Biochemist: The target is an HPt domain-containing protein from Fibrobacter intestinalis.

Target sequence: MLSLLERFLNKFAADRSIYEQLVKSLAEKDAKGALAASHSLKGMTANLSMLKLSELFARQVAFFRTDRFEEASAMMPEIDDEFHRMIVLIEE

Starting nanobody sequence: QVQLVESGGGLVQAGGSLRLSCAASGRTFGVYTMGWFRQAPGKEREFVAAINRLLDTTYYADSVKGRFTISRDNAKNTVYLQMNSLKPEDTAVYYCAAGHRLYRAYREEDYDYWGQGTQVTVSS

The two are predicted to dock like this:
């Protein structure tokens, strides 16, 4: 039986997978792939009411769209802090 | 909920080698970093080494660089700490740690899960 909890966990699992894609795209200097992943994460985190994460990704997308790759990349410690906080909350 | 089990500790003479293992089990999805800390009697626990699964990067405390090597077996969710050229000052309880952080993973607060520790004793 698929519960609301199971549906939420499936959507969050997709978020984590795309987050890994973002991190790998940044490591490879793939600005197009990083933008696509960041933009997808902005929408998905908004749908899950993770509003702080969604705001961070919106700022990161704005950097990517204005050719400010290094500034977008420099956001990752802050994004990682918030993503980690959400992982811990969900596992508790 | 991740469980970490250390093994490989023991008594060794100075100049010798030991290999520590740490196996992770449970909900390991999104566990990106595993590492080792150590605590000598009467001292605070200190960072030793860490490996990042996703970025495939390693970090070492200055006191162990060139002597210790961290590695992993992704299929087994296991990390290893090869400790060579051991010195009496390496004597400590060694703790495995794991976390979801990709960045800034060299402080205790950067890790979410901890093992119970394994004793390493280096005699002169």
């Amino acid at each position: 039986m698929l519960s609301l909890l199971e549906r939420f966990l499936n959507k969050f699992a997709a978020d984590r997978s795309i987050y890994e894609q973002l991190v790998k795209s940044l490591a490879e200097k793939d600005a197009k792939g990083a933008l696509a992943a960041s933009h997808s994460l902005k929408g998905m985190t908004a749908n899950l009411s993770m509003l702080k994460l969604s705001e961070l990704f919106a700022r990161q997308v704005a950097f990517f769209r204005t050719d400010r790759f290094e500034e977008a990349s420099a956001m990752m410690p802050e994004i990682d802090d918030e993503f980690h906080r959400m992982i811990v909350l969900i596992e508790e | 909920q991740v469980q970490l089990v250390e093994s490989g500790g023991g008594l060794v003479q100075a100049g010798g080698s030991l290999r520590l293992s740490c196996a992770a089990s449970g909900r390991t999805f999104g566990v990106y970093t595993m590492g080792w800390f150590r605590q000598a009697p009467g001292k605070e626990r200190e960072f030793v080494a860490a490996i990042n699964r996703l970025l495939d990067t390693t970090y070492y405390a200055d006191s162990v660089k060139g002597r210790f090597t961290i590695s992993r077996d992704n299929a087994k969710n296991t990390v290893y700490l090869q400790m060579n050229s051991l010195k009496p000052e390496d004597t400590a309880v060694y703790y495995c740690a794991a976390g979801h952080r990709l960045y800034r993973a060299y402080r205790e607060e950067d890790y979410d899960y901890w093992g119970q520790g394994t004793q390493v004793t280096v005699s002169s």

Structural biologist: All the structures and binding outcomes here are computed predictions, with no measurements behind them.

Biochemist: Numbering each chain sequentially, take the nanobody mutation R101G. Suppose I claim it makes a better binder than the starting design, our baseline. Do you agree?

Structural biologist: I disagree; it is predicted to be about equal. R101, in CDR3, forms salt bridges with the target's D80 and D81 and rests against its H84, whereas glycine only grazes D80 and H84. Elsewhere, binder Y103 gains contact with target V23, and binder Y113 loses a hydrogen bond to target E91. The salt bridges seem to bring little net benefit. The baseline stays.

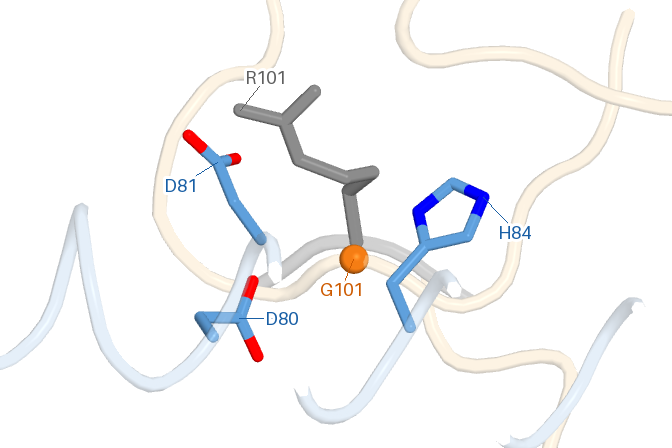
R101G beside target D80, D81 and H84, with the old side chain in gray, the new residue in orange and the target's residues in blue. Dashes in these pictures mark polar contacts in a single prediction; the text goes by what most predictions agree on, which may be fewer bonds.

Biochemist: Does the R101H variant outperform the baseline?

Structural biologist: Yes, it is predicted to. Histidine gives up the salt bridges but still lies against target H84, and binder Y103 again picks up target V23. Since glycine shares that gain without improving, the histidine ring itself may suit the surface around H84. R101H joins the baseline.

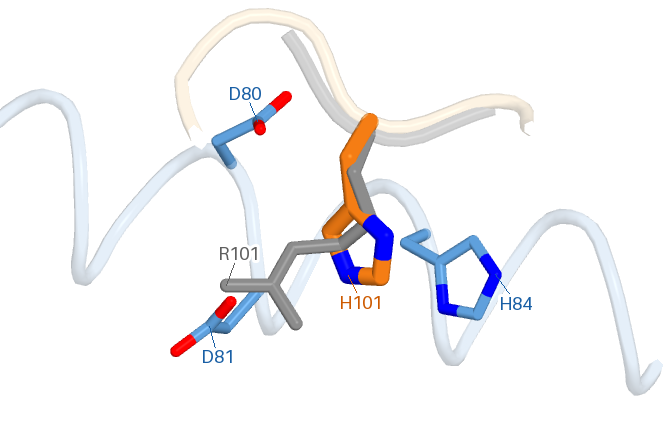
R101H with target D80, D81 and H84.

Biochemist: True or false: Y103T would bind the target better than this new baseline.

Structural biologist: False, it is expected to do far worse. In CDR3, Y103 lies across target V23, M76 and D80, and its backbone hydrogen-bonds to D80. With threonine, no reliable binding arrangement emerges. Such a short side chain probably cannot cover the surface that the aromatic ring does.

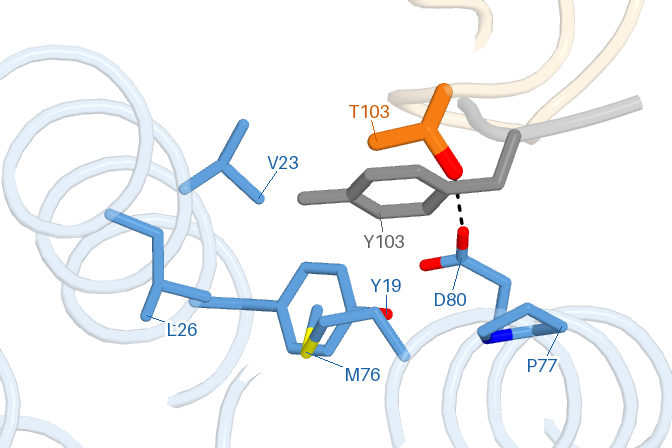
Y103T among target residues including V23, M76 and D80.

Biochemist: What's the binding outcome of L102Y?

Structural biologist: A large predicted reduction. L102, also in CDR3, nestles against target Y19 and V23 and makes a backbone hydrogen bond to target D80. The tyrosine variant cannot be placed on the target with confidence. My inference is that a bulky ring with a polar tip fits this hydrophobic spot poorly.

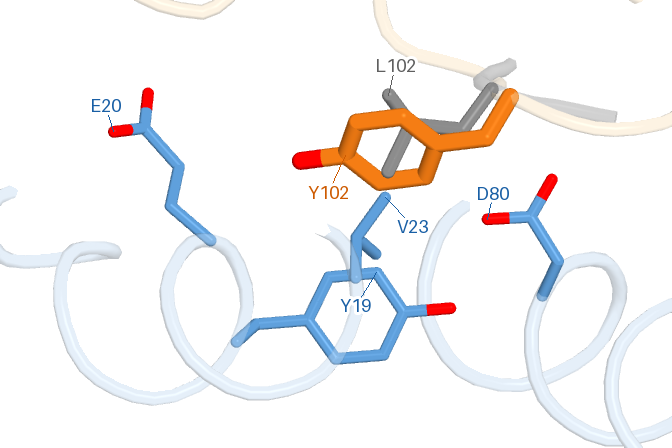
L102Y with target Y19, E20, V23 and D80.

Biochemist: Tell me whether L54N hurts or helps binding.

Structural biologist: It hurts badly in the prediction. L54, in CDR2, sits against E20, V23 and K24 on a target helix, and with asparagine the binding position becomes uncertain. Glutamate and lysine have hydrocarbon stems beneath their charged ends, so together with valine they may offer a surface that suits leucine better than a polar amide.

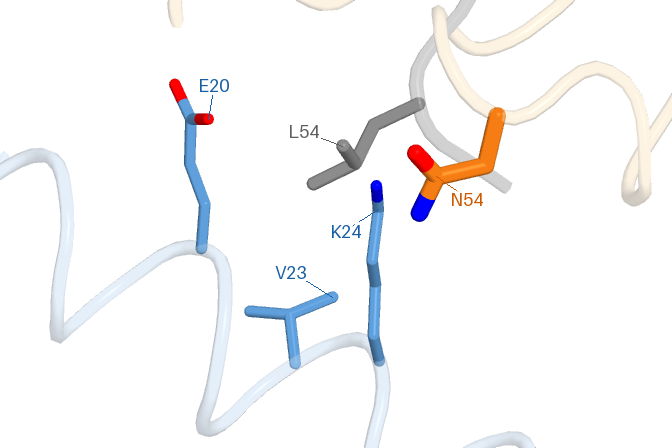
L54N laid onto the baseline's pose, with target E20, V23 and K24.

Biochemist: My claim is that L102I gives a better binder than the baseline. Agree or disagree?

Structural biologist: Agree, it is modelled as binding better. Isoleucine keeps leucine's contacts with target Y19 and V23 and the backbone hydrogen bond to target D80, so the contacts alone don't explain the gain. Branching closer to the backbone might improve the fit or steady the loop. The baseline now carries R101H and L102I.

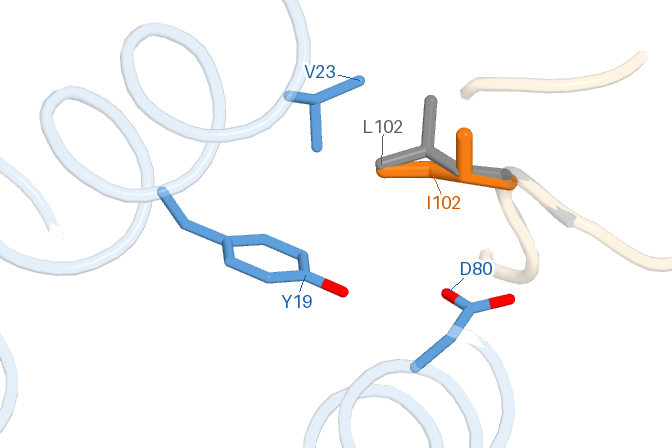
L102I with target Y19, V23 and D80.

Biochemist: Does H101K outperform that baseline?

Structural biologist: No, they are predicted to perform alike. In this baseline, H101 touches target D80 and H84 and hydrogen-bonds to target D81. Lysine keeps the H84 contact and forms a salt bridge with D81, while binder R104 loses its own bridge to D81 and settles against target P77. The gain and the loss may simply cancel. H101 stays.

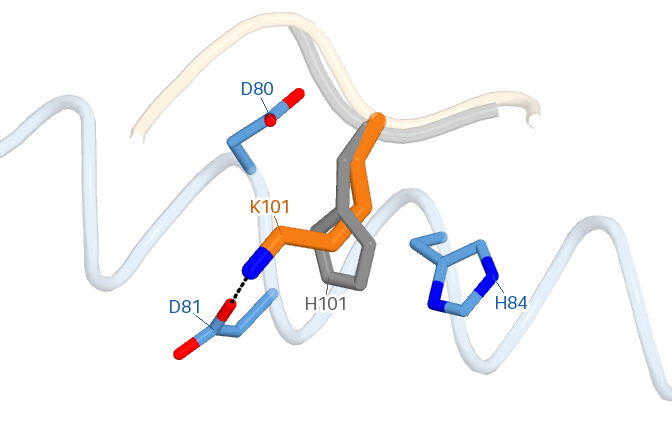
H101K with target D80, D81 and H84.

Biochemist: True or false: the Y113K variant would beat the baseline.

Structural biologist: False, its predicted binding is worse. Y113, at the end of CDR3, now only brushes target E91, and lysine finds no lasting contact, even with that opposite charge available. Binder D110 also ends up near target D81, which could add repulsion between their negative charges.

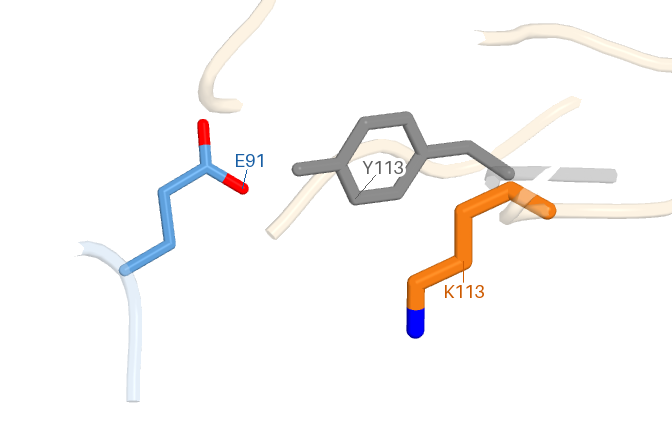
Y113K with target E91.

Biochemist: What does Y113D do to binding?

Structural biologist: It reduces it, by the prediction. Aspartate also trades tyrosine's faint contact with target E91 for no consistent contact, which hardly explains the drop. Since either charge does worse, tyrosine may be helping to support the loop's shape. It stays in the baseline.

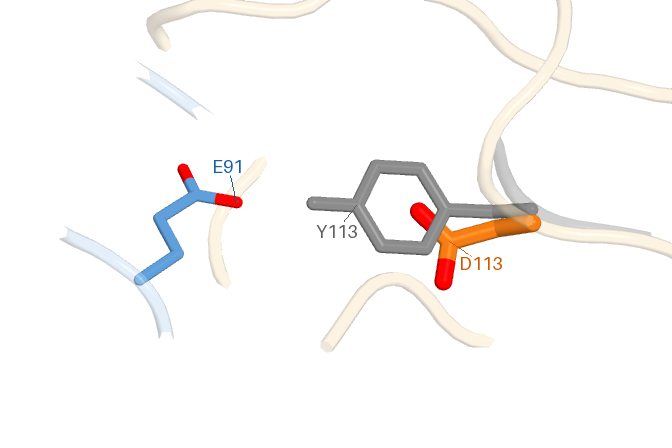
Y113D with target E91.

Biochemist: Does L54D hurt or help?

Structural biologist: It is predicted to hurt a great deal. Where leucine rests on target E20, V23 and K24, the aspartate variant yields no trustworthy complex. A negative charge near E20 could be unwelcome, but neutral asparagine also does badly, so losing the hydrophobic side chain is the likelier common cause.

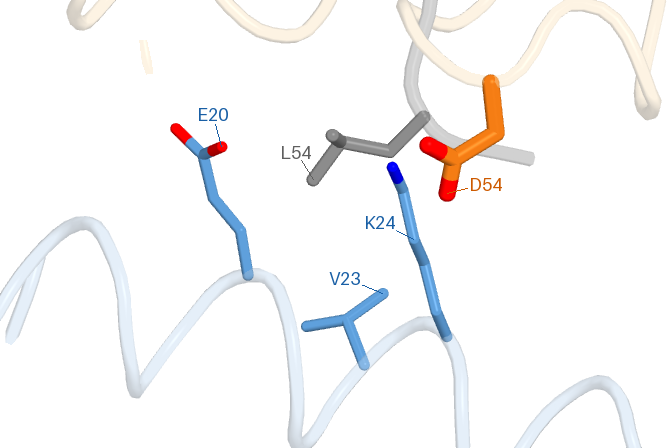
L54D laid onto the baseline's pose, with target E20, V23 and K24.

Biochemist: Say I claim that L55F binds better than the baseline. Would you agree?

Structural biologist: No, it is expected to bind far worse. L55, in CDR2, leans on target V23, and with phenylalanine there is no convincing placement of the nanobody. Both side chains are hydrophobic, which suggests that size and shape matter here too, with a large, rigid ring hard to accommodate.

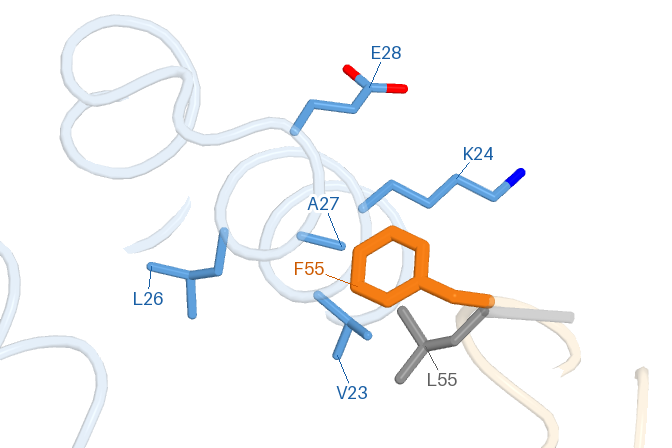
L55F laid onto the baseline's pose, with target residues including V23, K24 and A27.

Biochemist: Does the Y103R variant outperform the baseline?

Structural biologist: No, it falls far short in predicted binding. Tyrosine covers target V23, M76 and D80, while the arginine variant's position is too uncertain to assign contacts. Arginine could in principle pair with D80, but its charged end is probably a poor match for the nonpolar valine and methionine.

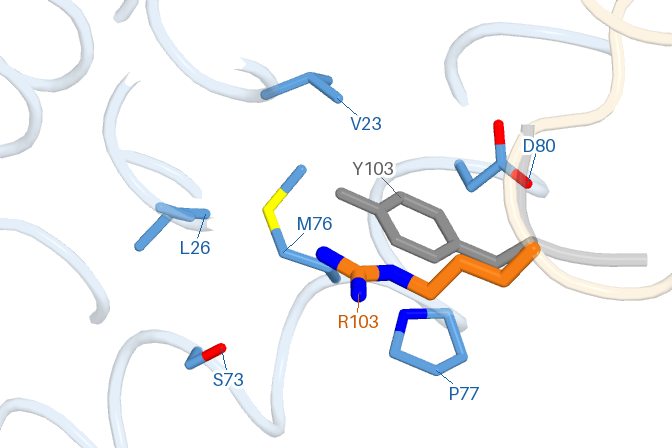
Y103R laid onto the baseline's pose, with target residues including V23, M76 and D80.

Biochemist: True or false: Y103K would outperform the baseline.

Structural biologist: False, it is predicted to underperform by a wide margin. Once more, removing the ring that meets target V23, M76 and D80 leaves no dependable model of the complex. Threonine, arginine and lysine differ in length and charge yet all fare badly, which points to a need for tyrosine's broad aromatic face.

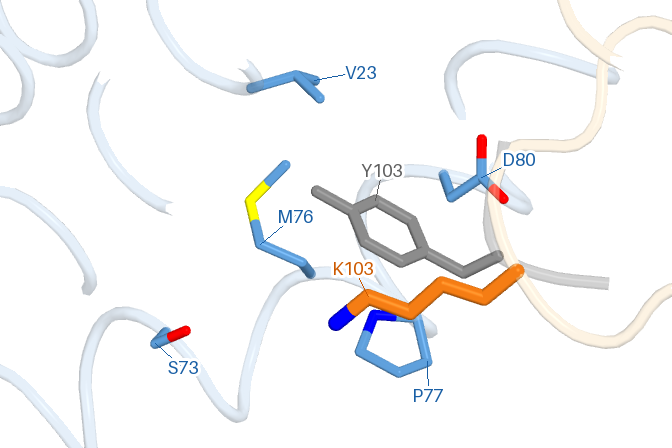
Y103K laid onto the baseline's pose, with target residues including V23, M76 and D80.

Biochemist: What's the binding outcome of I102K?

Structural biologist: A steep reduction in predicted binding. Isoleucine fits against target Y19 and V23, with its backbone bonded to target D80, but the lysine variant has no well-defined way of sitting on the target. Burying a charge there is probably costly. Taken with the tyrosine result, this suggests a site for a compact, nonpolar side chain.

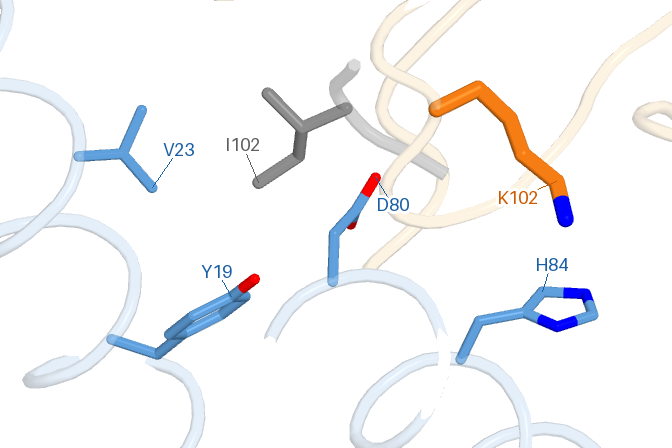
I102K laid onto the baseline's pose, with target Y19, V23, D80 and H84.

Biochemist: Say whether L54E hurts or helps.

Structural biologist: It hurts severely, as modelled. Glutamate still touches target E20, but it loses leucine's contacts with target V23 and K24 and brings its negative charge close to that of E20. Repulsion probably adds to the loss of hydrophobic packing suspected for asparagine and aspartate.

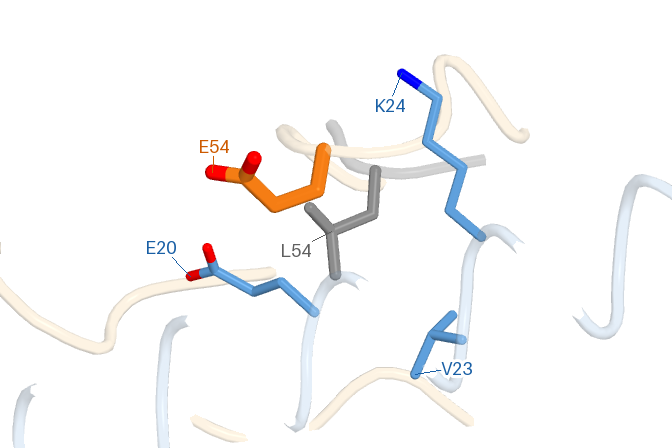
L54E with target E20, V23 and K24.

Biochemist: Here's a claim: the Y32F variant is a better binder than the baseline. Agree or disagree?

Structural biologist: Disagree; it is predicted to bind far worse. Y32, in CDR1, both lies against target E20 and hydrogen-bonds to it. Phenylalanine preserves the packing but lacks the hydroxyl for that bond, and binder H101 also loses contact with target H84. As the mutation removes only the hydroxyl, the bond to E20 looks important for seating the nanobody.

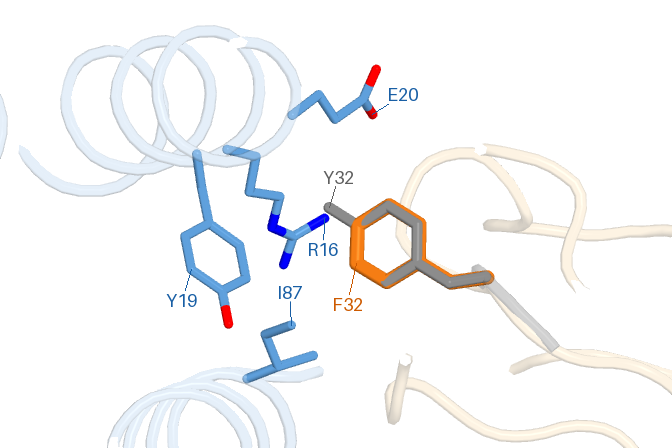
Y32F with target R16, Y19, E20 and I87.

Biochemist: Does H100E outperform the baseline at binding?

Structural biologist: No, its computed binding is much poorer. H100, in CDR3, rests against target H84 and I87. Glutamate exchanges those contacts for a salt bridge with target R16, while coming close to the like charge of target E91. The new bridge apparently cannot make up for the lost packing and the likely repulsion.

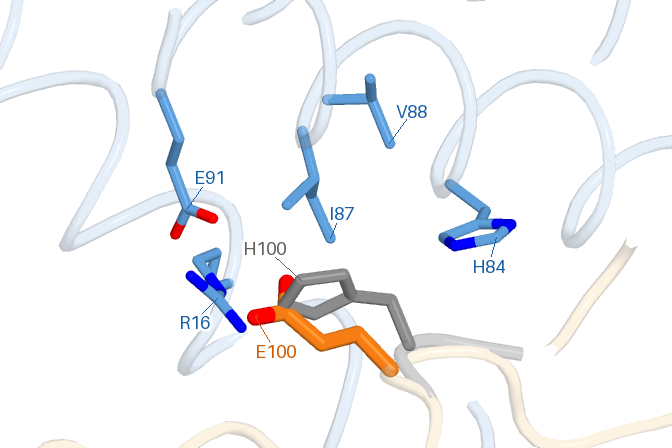
H100E among target residues including R16, H84, I87 and E91.

Biochemist: True or false: F29S would outperform the baseline.

Structural biologist: True, and by a large predicted margin. F29, in CDR1, lies against target R16, whereas serine hydrogen-bonds to it. A small polar residue may be a better partner for that arginine than a bulky ring, and may let the loop settle more comfortably. F29S joins R101H and L102I in the baseline.

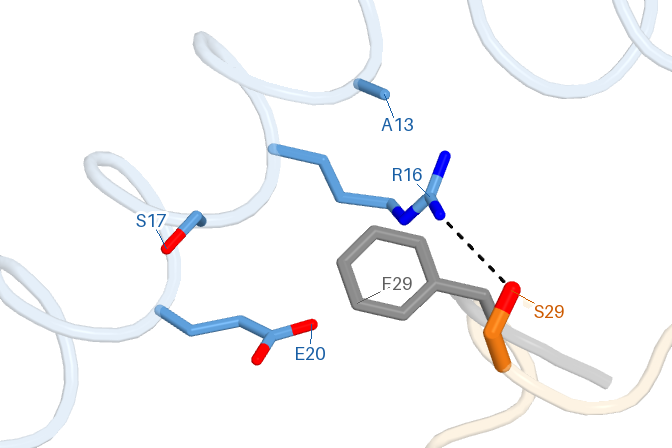
F29S with target A13, R16, S17 and E20.

Biochemist: What's the outcome of I102L on this baseline?

Structural biologist: A reduction in predicted binding. Going back to leucine preserves the contacts with target Y19 and V23 and the backbone hydrogen bond to target D80, so again they don't account for the difference. The preference for isoleucine holds with or without F29S, and I102 stays.

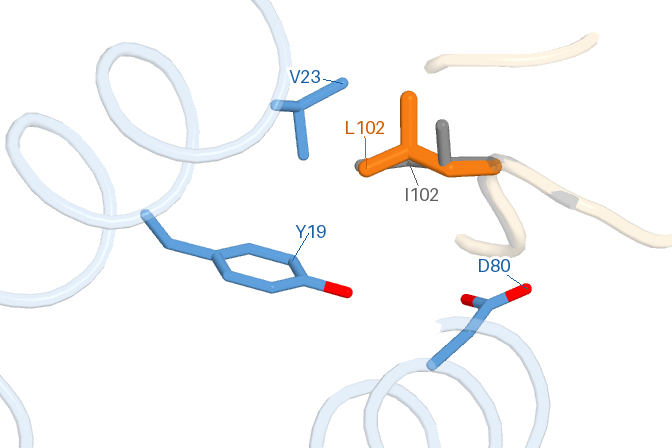
I102L with target Y19, V23 and D80.

Biochemist: Which design comes out best overall?

Structural biologist: The one carrying F29S, R101H and L102I. It is predicted to bind far better than the starting nanobody, and its interface is modelled with confidence.

Final sequence: QVQLVESGGGLVQAGGSLRLSCAASGRTSGVYTMGWFRQAPGKEREFVAAINRLLDTTYYADSVKGRFTISRDNAKNTVYLQMNSLKPEDTAVYYCAAGHHIYRAYREEDYDYWGQGTQVTVSS

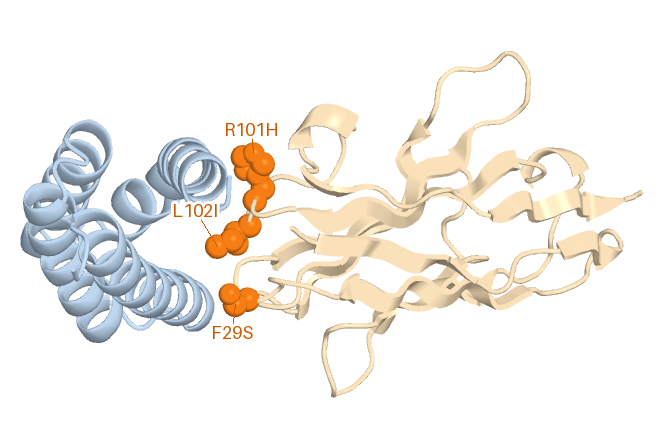
The whole final complex, with the target in pale blue, the binder in pale orange and the side chains changed by F29S, R101H and L102I as orange spheres.

Biochemist: So what does this target want from a binder?

Structural biologist: The predictions favor a closely fitted hydrophobic center on the target's helices, around its Y19, V23 and M76. The binder's L54, L55, I102 and Y103 all converge on V23. That means leucines at 54 and 55, isoleucine in preference to leucine at 102, and tyrosine at 103, with the backbone at 102 and 103 hydrogen-bonded to target D80.

Around that center, they favor well-placed polar groups on the binder: a small hydrogen-bonding serine at 29 for target R16, the tyrosine hydroxyl at 32 for target E20, and histidine at 100 against target I87. Histidine at 101 suits target D80, D81 and H84, though lysine does about as well. Binder Y113 is worth keeping despite its minimal contact. The final model also has salt bridges from binder R27 to target E91 and from binder R104 to target D81, plus a hydrogen bond from binder D112 to target H84, but no variant tests those binder positions.

The predictions argue against putting charged or small polar side chains in the hydrophobic center, bulky rings at 55 or 102, or acidic residues near target E20 or E91. They also give no reason to trade good packing for a possible salt bridge, however inviting the target's charged surface looks.